# Fitting a nanobody to a Microlunatus YlxR domain protein

A lone arginine stands out at this site on the YlxR domain-containing protein from Microlunatus, a surface of helices and loops rich in alanine, glycine, leucine and proline. The structures and binding effects described here are all computed, and none has been measured.

Target sequence: MTEPAPVGGPGGPVRTCVGCRRRDAQDRLLRVVAEGTGVRVDPRRRAPGRGAYVHPDPACVALAVRKRAFGRTLRAPVDAAGAGESLLAHLGTNPSGTALGPGAGSG

Starting nanobody: EVQLVESGGGLVQTGGSLRLSCTASGSDTNFLYMGWYRQVPGTQYELVAGISRRGITYYEDSVKGRFTISRDNAKNTLYLQMNSLKPEDTGMYYCAGISLSSWDLSWGQGTQVTVSS

Predicted structure:
């Protein structure tokens, strides 16, 4: 069951990146769904079930792995490091999006 | 603890070249992913190029064919060869690394690249 998106402006629904916890337009984020103990990228946002959103940025992926955010958000037994590695591999073949710079997510 | 130190920035004319270096030191220099980020004044940071420990590379569309990322594991050094530089490449360039063992994210302090017309 997909969580309802908040009412957004012209850029579409707004979602929270599970890595950096910043809100952003849905089209600036990757949607991922659980697949076994891993995750699968859903670039068309059509896969059924619960999704998690993360910036297409290794920095945000690393934060999500450190926080074990994929398993929590997807309510699934996700191997956090394995999910992170598969997402980093995806970014190597499908570059897009805006990255967070130094100091983001730092206390 | 990990420190990343960038070097190689400077002032260069359009069409010129620069080679950035990022040397890692500290207790955990085994990275599963390293990358170069830049911030152009008035904009958000962007990932310019990245490389996994297996050698898979990523380049932002505007730099493909002009920039080459590489690393030398024996020297714990990440490189960015920047050719055919344009004024829009001007910005502060940062090195970042994701630790293999801890998934900690480390950042350098940046090196300035300025491309004049």
């Amino acid at each position: 069951m997909t969580e309802p998106a908040p009412v957004g402006g012209p850029g579409g629904p707004v979602r929270t990146c599970v890595g950096c916890r910043r809100r952003d337009a849905q089209d600036r984020l990757l949607r991922v769904v659980a697949e076994g103990t891993g995750v699968r990228v859903d670039p068309r946002r059509r896969a059924p079930g619960r999704g998690a959103y993360v910036h297409p940025d290794p920095a945000c992926v690393a934060l999500a792995v450190r926080k074990r955010a994929f398993g929590r958000t997807l309510r699934a037994p996700v191997d956090a490091a394995g999910a992170g590695e598969s997402l980093l591999a995806h970014l190597g073949t499908n570059p897009s999006g805006t990255a967070l710079g130094p100091g983001a997510g730092s206390g | 603890e990990v420190q990343l130190v960038e070097s190689g920035g400077g002032l260069v004319q359009t069409g010129g070249s620069l080679r950035l270096s990022c040397t890692a030191s500290g207790s955990d220099t085994n990275f599963l992913y390293m990358g170069w980020y830049r911030q152009v004044p008035g904009t958000q940071y962007e990932l310019v190029a990245g490389i996994s420990r297996r050698g898979i590379t990523y380049y932002e569309d505007s730099v493909k064919g002009r920039f080459t990322i590489s690393r030398d594991n024996a020297k714990n050094t990440l490189y960015l060869q920047m050719n055919s530089l344009k004024p829009e490449d001007t910005g502060m360039y940062y090195c970042a690394g994701i630790s293999l063992s801890s998934w900690d994210l480390s950042w350098g302090q940046g090196t300035q690249v300025t491309v004049s017309s």

Numbering is sequential along each chain and follows no antibody scheme. Every edit is to the nanobody, and each step is compared with the working design, the best one so far.

## The CDRs against the helices

What is the binding outcome of Tyr33Ala + Tyr58Ile + Leu105Asn, where Tyr33 rests on target Pro58 and Leu88, Tyr58 on target Gly92, and Leu105 on target Ala59?

A large predicted reduction. The nanobody can no longer be placed with confidence. Lost nonpolar contact is a plausible cause, though no single edit can be blamed.

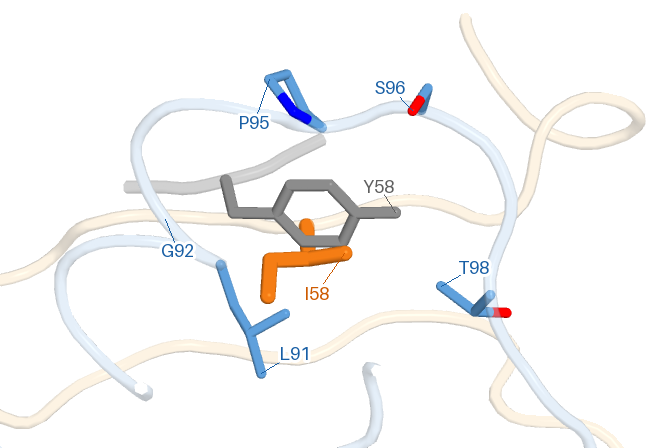
Tyr58Ile is shown with the old side chain in gray, the new one in orange, and target residues including Leu91, Gly92 and Pro95 in blue. Only one of the repeated predictions is pictured each time, with dashes for its possible hydrogen bonds; the text counts only contacts that most of the models share.

How is the favourability of binding affected by Tyr58Met + Tyr59Lys + Ile98Tyr, where Tyr58 meets target Gly92, Tyr59 has no steady partner, and Ile98 lies against target Pro58, Ala62 and Leu88?

It is predicted to go down sharply, and no dependable pose emerges. Tyrosine may be too bulky for the space that Ile98 occupies, but the two CDR2 edits could also contribute.

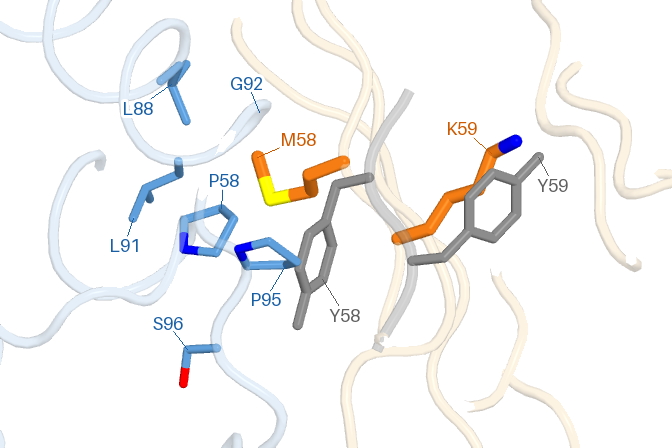
Tyr58Met + Tyr59Lys appears beside target Pro58, Leu88, Leu91 and Gly92.

Is Ser102Gln + Trp103Ser + Asp104Tyr a gain or a loss? In this stretch of CDR3, Ser102 makes a backbone hydrogen bond and Asp104 a salt bridge with target Arg66, while Trp103 covers target Ala62, Val65, Ala81, Gly84, Glu85 and Leu88.

Seemingly a heavy loss in predicted binding, with the placement left uncertain. Serine cannot cover what an indole ring covers, and tyrosine lacks the charge for a salt bridge, so two anchors probably go together.

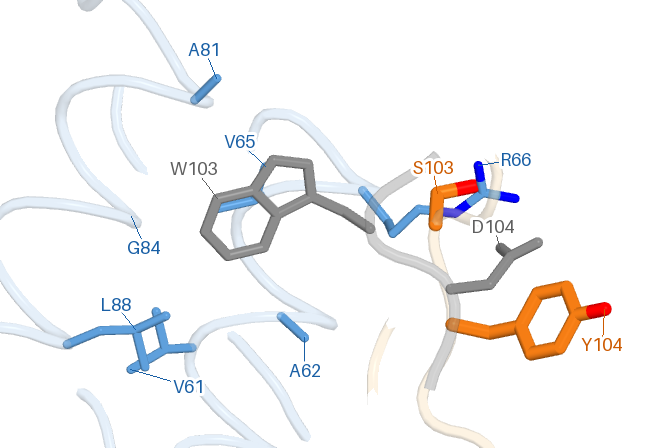
Trp103Ser + Asp104Tyr is overlaid on the working design's pose, near target Ala62, Val65, Arg66 and Leu88.

What comes of Tyr58Gln + Ser102Asp + Trp103Tyr, which alters the residues on target Gly92, at target Arg66 and across the helical patch, respectively?

A predicted reduction, again without a reliable pose. Tyrosine keeps an aromatic ring at binder position 103 but may be too small to stand in for tryptophan. The accompanying edits leave that open.

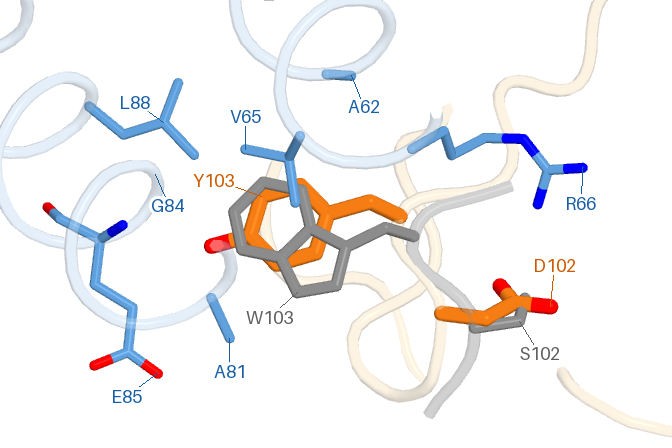
Trp103Tyr + Ser102Asp is drawn with target Val65, Arg66, Gly84 and Leu88.

How does binding respond to Leu32Phe + Tyr58Lys + Ile98Val, where Leu32 grazes target Leu88, Tyr58 rests on target Gly92, and Ile98 meets target Pro58, Ala62 and Leu88?

Its computed favourability falls steeply, and the complex has no clear arrangement. Added bulk in CDR1, a new charge in CDR2 and thinner packing in CDR3 are all possible causes.

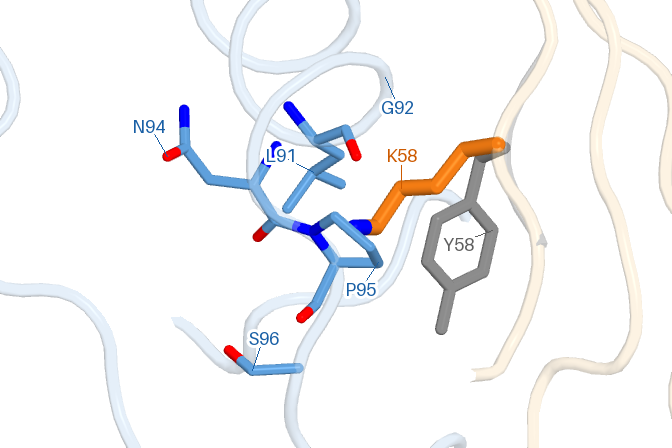
Tyr58Lys is laid onto the working design's pose beside target Leu91, Gly92 and Pro95.

Is Tyr58Arg alone, replacing the ring that lies on target Gly92, a gain or a loss?

Seemingly neither: the prediction is a wash, so the starting sequence remains the working design. The arginine hydrogen-bonds to the backbone of target Pro56, and binder Tyr37 to that of target Ala59, while binder Ile98 loses touch with target Leu88. The new polar contacts may just offset the lost packing.

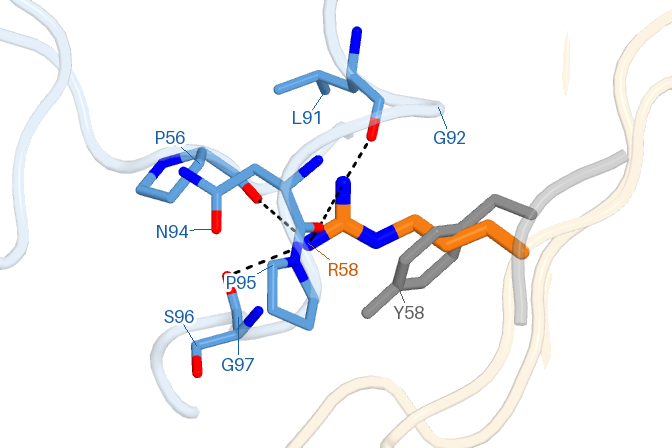
Tyr58Arg is shown among target Pro56, Leu91, Gly92 and Pro95.

## Around target Arg66 and Leu88

What is the outcome of Ser52Thr + Ser102Thr + Leu105Met, where Ser52 has no regular contact, Ser102 makes its backbone hydrogen bond with target Arg66, and Leu105 touches target Ala59?

A predicted improvement, and all three edits enter the working design. Thr52 still has no steady partner, Thr102 only brushes target Arg66, and Met105 stays on target Ala59. Elsewhere, binder Tyr45 gains target Ala99 and binder Tyr58 gains target Leu91, while binder Ile98 loses target Leu88. The nanobody may sit a little differently, but the contacts do not reveal which edit helps.

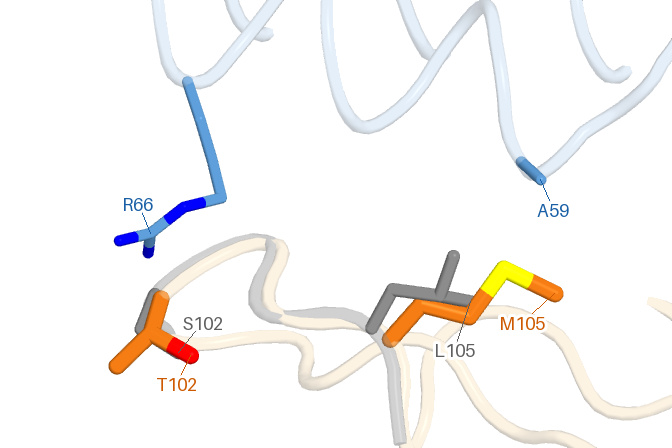
Leu105Met + Ser102Thr appears with target Ala59 and Arg66.

How is binding affected by Trp103Met + Asp104Glu + Met105Leu, which changes the ring on the helices, the salt bridge to target Arg66 and the contact with target Ala59?

Its predicted favourability drops a long way, and no trustworthy pose remains. Glutamate keeps the charge, and leucine already served at this position in the starting design, so suspicion falls mainly on trading the flat indole for a flexible chain.

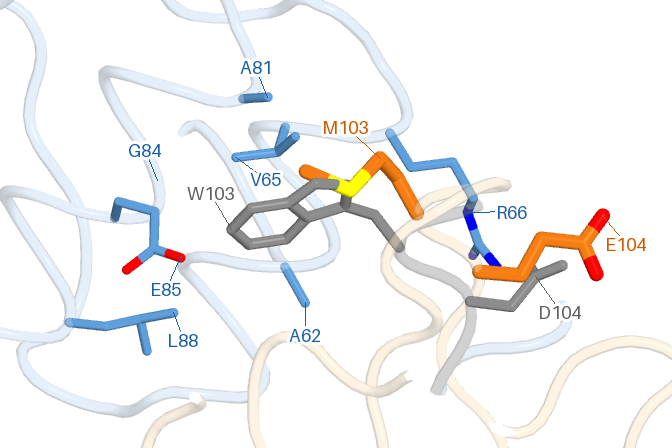
Trp103Met + Asp104Glu is drawn against target Ala62, Val65, Arg66 and Leu88.

Does binding gain or lose from Tyr33Trp + Ile98Tyr + Asp104Gln, where Tyr33 and Ile98 share target Pro58, Ile98 also meets target Ala62, and Asp104 pairs with target Arg66?

It is expected to lose badly, with the nanobody's position unresolved. Two enlarged side chains may crowd the same proline, while neutral glutamine gives up the charge pair.

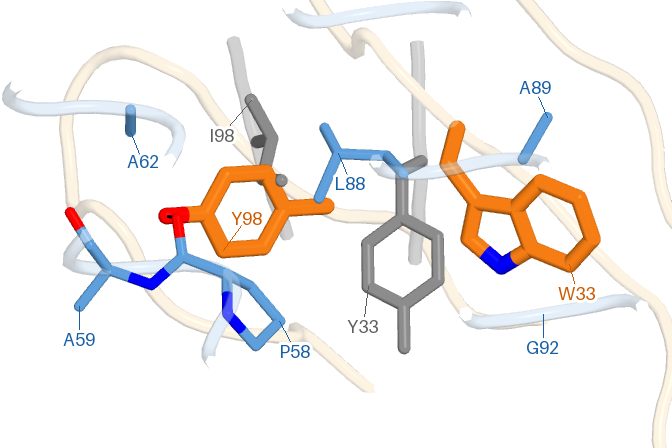
Ile98Tyr + Tyr33Trp is shown near target Pro58, Ala62 and Leu88.

What results from Tyr58Lys alone, now that the tyrosine lies against target Leu88, Leu91 and Gly92 and hydrogen-bonds to the backbone of that Leu88?

A reduction in predicted binding. The lysine settles on target Gly92 and Thr93, and the pose shifts. The binder's framework loses hydrogen bonds from Tyr37 to target Asp57 and from Tyr45 to target Ala99, along with the contact between Leu47 and target Pro58. The cost therefore seems to spread well beyond the edited residue.

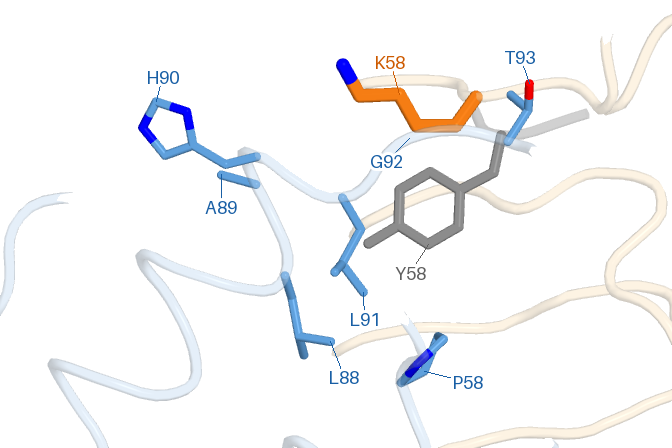
Tyr58Lys appears beside target Leu88, Leu91, Gly92 and Thr93.

How does the favourability of binding change with Thr102Tyr, at a residue that only skims target Arg66?

It goes down in the prediction. The larger ring makes no more than glancing contact with that arginine, and binder Tyr37 loses its hydrogen bond to target Asp57. That loss may matter, though how the edit causes it is unclear.

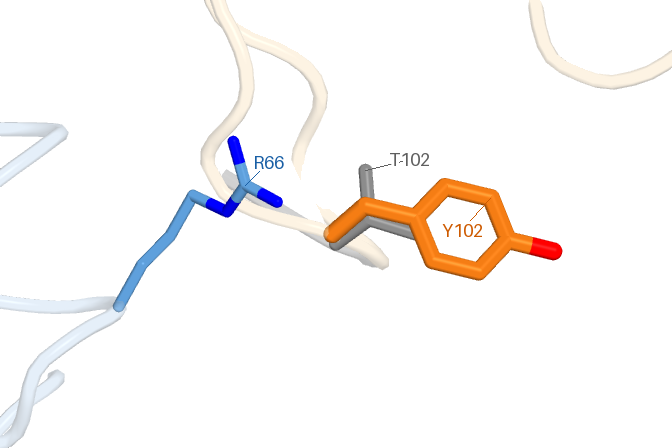
Thr102Tyr is drawn next to target Arg66.

## The patch around target Val65 and Gly84

Is Ser99Gly + Trp103Thr + Asp104Glu a gain or a loss, given that Ser99 has no lasting contact, Trp103 spans the helices, and Asp104 pairs with target Arg66?

Seemingly a large loss, as computed, with no convincing pose. Threonine is probably too short to reach across the patch, and glycine may also loosen CDR3.

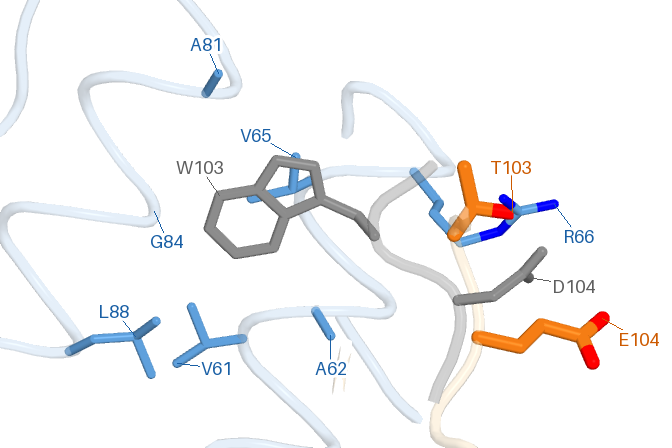
Trp103Thr + Asp104Glu is superimposed on the working design's pose, with target Val65, Arg66, Ala81 and Gly84.

What is the binding outcome of Trp103Val + Asp104Lys + Met105Phe, replacing the same ring and acid along with the residue on target Ala59?

A severe predicted reduction, and the binding geometry is uncertain. Valine likely leaves much of the patch uncovered, while lysine would put a positive charge beside target Arg66.

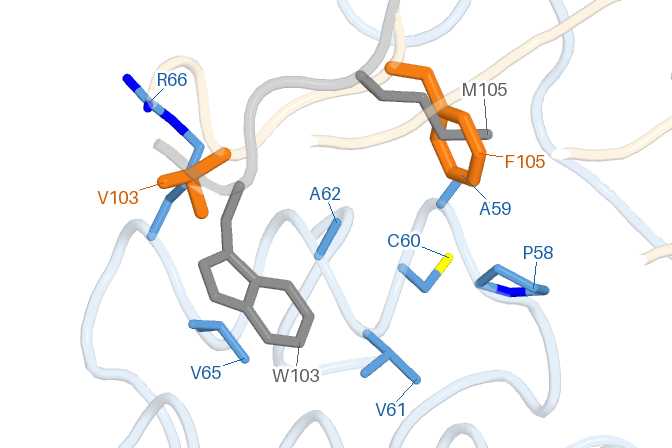
Trp103Val + Met105Phe is laid onto the working design's pose near target Ala59, Ala62, Val65 and Arg66.

How is binding affected by Tyr33Ile + Tyr58Phe + Trp103Phe, where Tyr33 touches target Pro58, Tyr58 meets target Leu88, Leu91 and Gly92, and Trp103 covers the patch?

Its modelled favourability goes far down, leaving no secure placement. All three replacements are hydrophobic, which suggests that greasiness alone is not enough. Ring size, shape or the tyrosine hydroxyls may matter too.

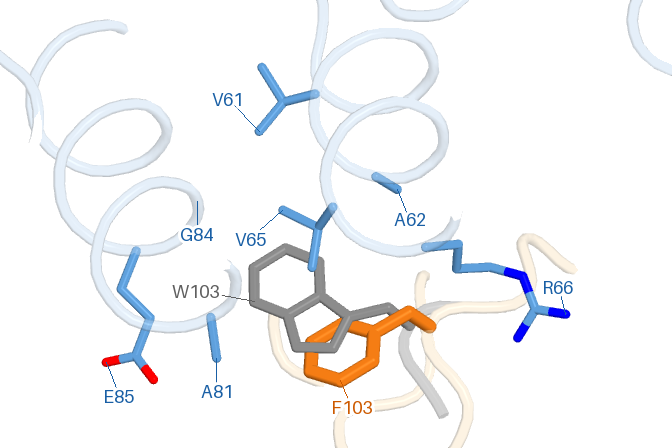
Trp103Phe is overlaid on the working design's pose among target Ala62, Val65, Ala81 and Gly84.

## Along the helix from target Glu85 to Gly92

Is Ile56Val + Tyr58Ser + Ser99Arg a gain or a loss? Ile56 rests on target Ala89, Tyr58 holds its hydrogen bond and packing between target Leu88 and Gly92, and Ser99 has no consistent partner.

Seemingly a gain in predicted binding, and all three edits are carried forward. Val56 lightly touches target Ala89, Ser58 keeps target Gly92, and Arg99 finds no steady contact. Binder Tyr33 and Ile98 both regain target Leu88. Smaller CDR2 side chains may let the helix settle closer, although this step isolates none of the edits.

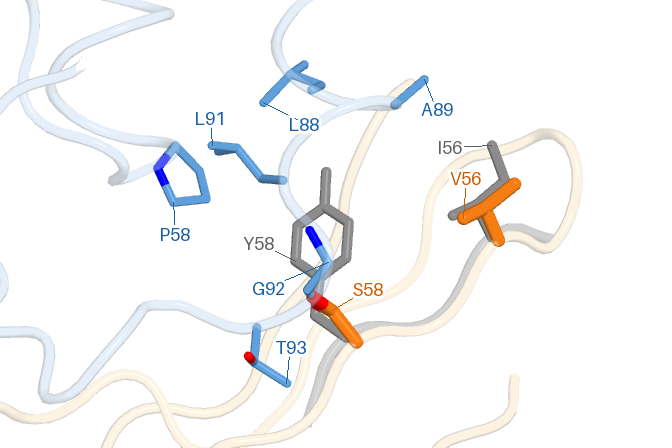
Tyr58Ser + Ile56Val is shown with target Leu88, Ala89 and Gly92.

What is the outcome of Leu32Val, at the CDR1 residue now resting on target Leu88?

A predicted improvement, which joins the working design. Valine touches both target Glu85 and Leu88. Binder Thr52 now reaches target Leu88 as well, and binder Arg54 forms a salt bridge with target Glu85. The shorter side chain plausibly makes room for CDR2 to approach.

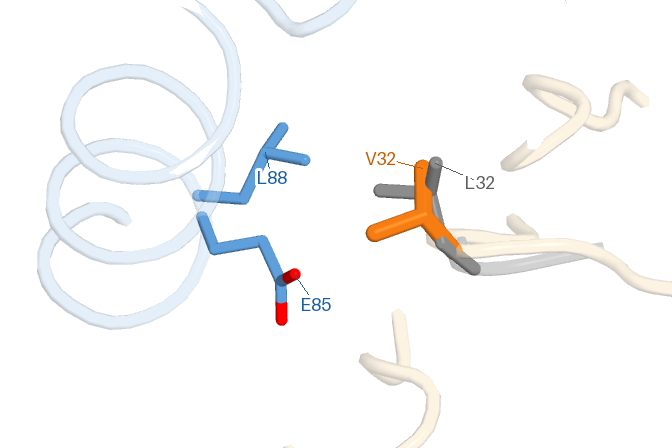
Leu32Val appears against target Glu85 and Leu88.

How is the favourability of binding affected by Val32Tyr, replacing the valine that meets target Glu85 and Leu88?

It is predicted to fall sharply. Tyrosine keeps the contact with the glutamate but loses the leucine. A long ring with a polar tip seems poorly suited to a spot where a compact hydrophobic group fits.

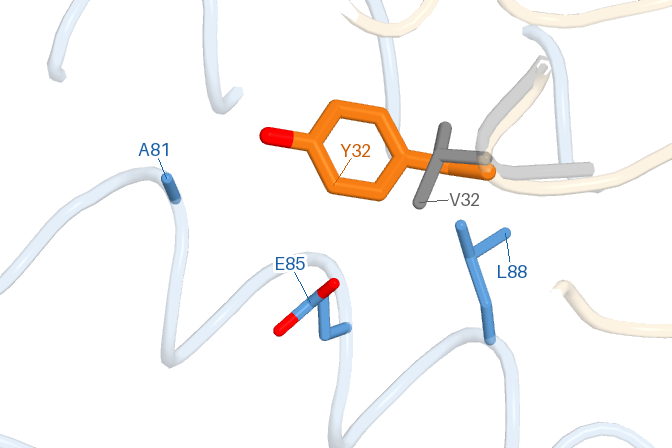
Val32Tyr is drawn with target Ala81, Glu85 and Leu88.

Does binding gain or lose from Val32Leu + Arg54Leu + Asp104Phe, where Val32 touches target Glu85 and Leu88, Arg54 pairs with target Glu85, and Asp104 pairs with target Arg66?

It is predicted to lose. Leu32 keeps only target Glu85, Leu54 has no steady partner, and Phe104 lies against target Arg66, Ser106 and Gly107. Binder Trp103 and Met105 gain backbone hydrogen bonds with target Arg66 and Gly105, respectively, and binder Trp107 reaches target Gly103. These additions apparently cannot repay the loss of both salt bridges and the valine's fit.

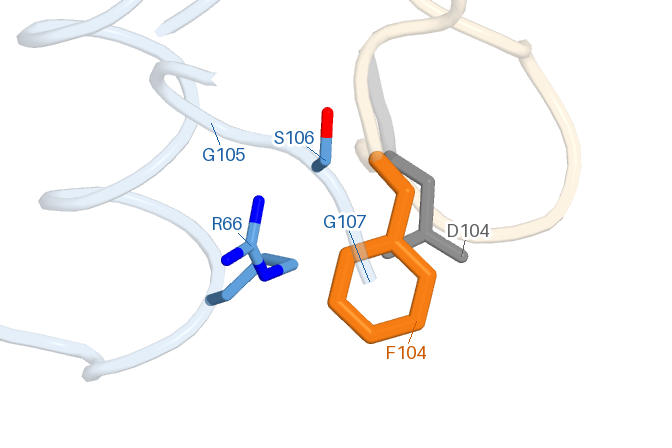
Asp104Phe is shown beside target Arg66, Gly105, Ser106 and Gly107.

## The whole interface

The best design overall carries Leu32Val + Ser52Thr + Ile56Val + Tyr58Ser + Ser99Arg + Ser102Thr + Leu105Met. It is predicted to bind far better than the starting nanobody, and its interface is modelled with confidence.

Final sequence: EVQLVESGGGLVQTGGSLRLSCTASGSDTNFVYMGWYRQVPGTQYELVAGITRRGVTSYEDSVKGRFTISRDNAKNTLYLQMNSLKPEDTGMYYCAGIRLSTWDMSWGQGTQVTVSS

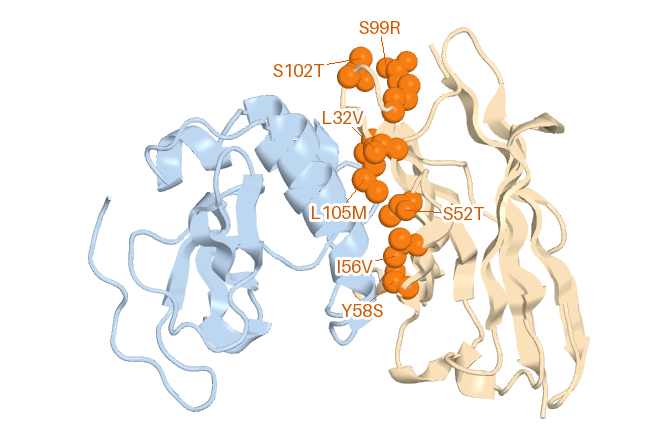
The whole final complex shows the target in pale blue and the binder in pale orange, with side chains that differ from the start as orange spheres.

The predictions favour a binder that lays Trp103 across the target's helices, where small residues such as Ala62, Ala81 and Gly84 leave room for a broad ring. Beside it, binder Asp104 pairs with target Arg66, Met105 covers target Ala59, and Tyr33 and Ile98 share target Pro58. Every step that replaces binder Tyr33, Ile98, Trp103 or Asp104 fares worse, though always in company with other edits.

Along the helix bearing target Leu88, the predictions favour compact binder side chains. The evidence is clearest for Val32, while Thr52, Val56 and Ser58 arrive in combinations. Binder Arg53 and Arg54 supply positive charge for target Glu85. The framework contributes as well, with Tyr37 hydrogen-bonding to target Asp57, Leu47 on target Pro58, and Gln44, Tyr45 and Trp107 holding the target loop from Thr98 to Pro102.

On the binder, the predictions argue against tyrosine at positions 32 and 102, lysine at 58, any shrinking of Trp103, and trading the salt bridges for hydrophobic contact.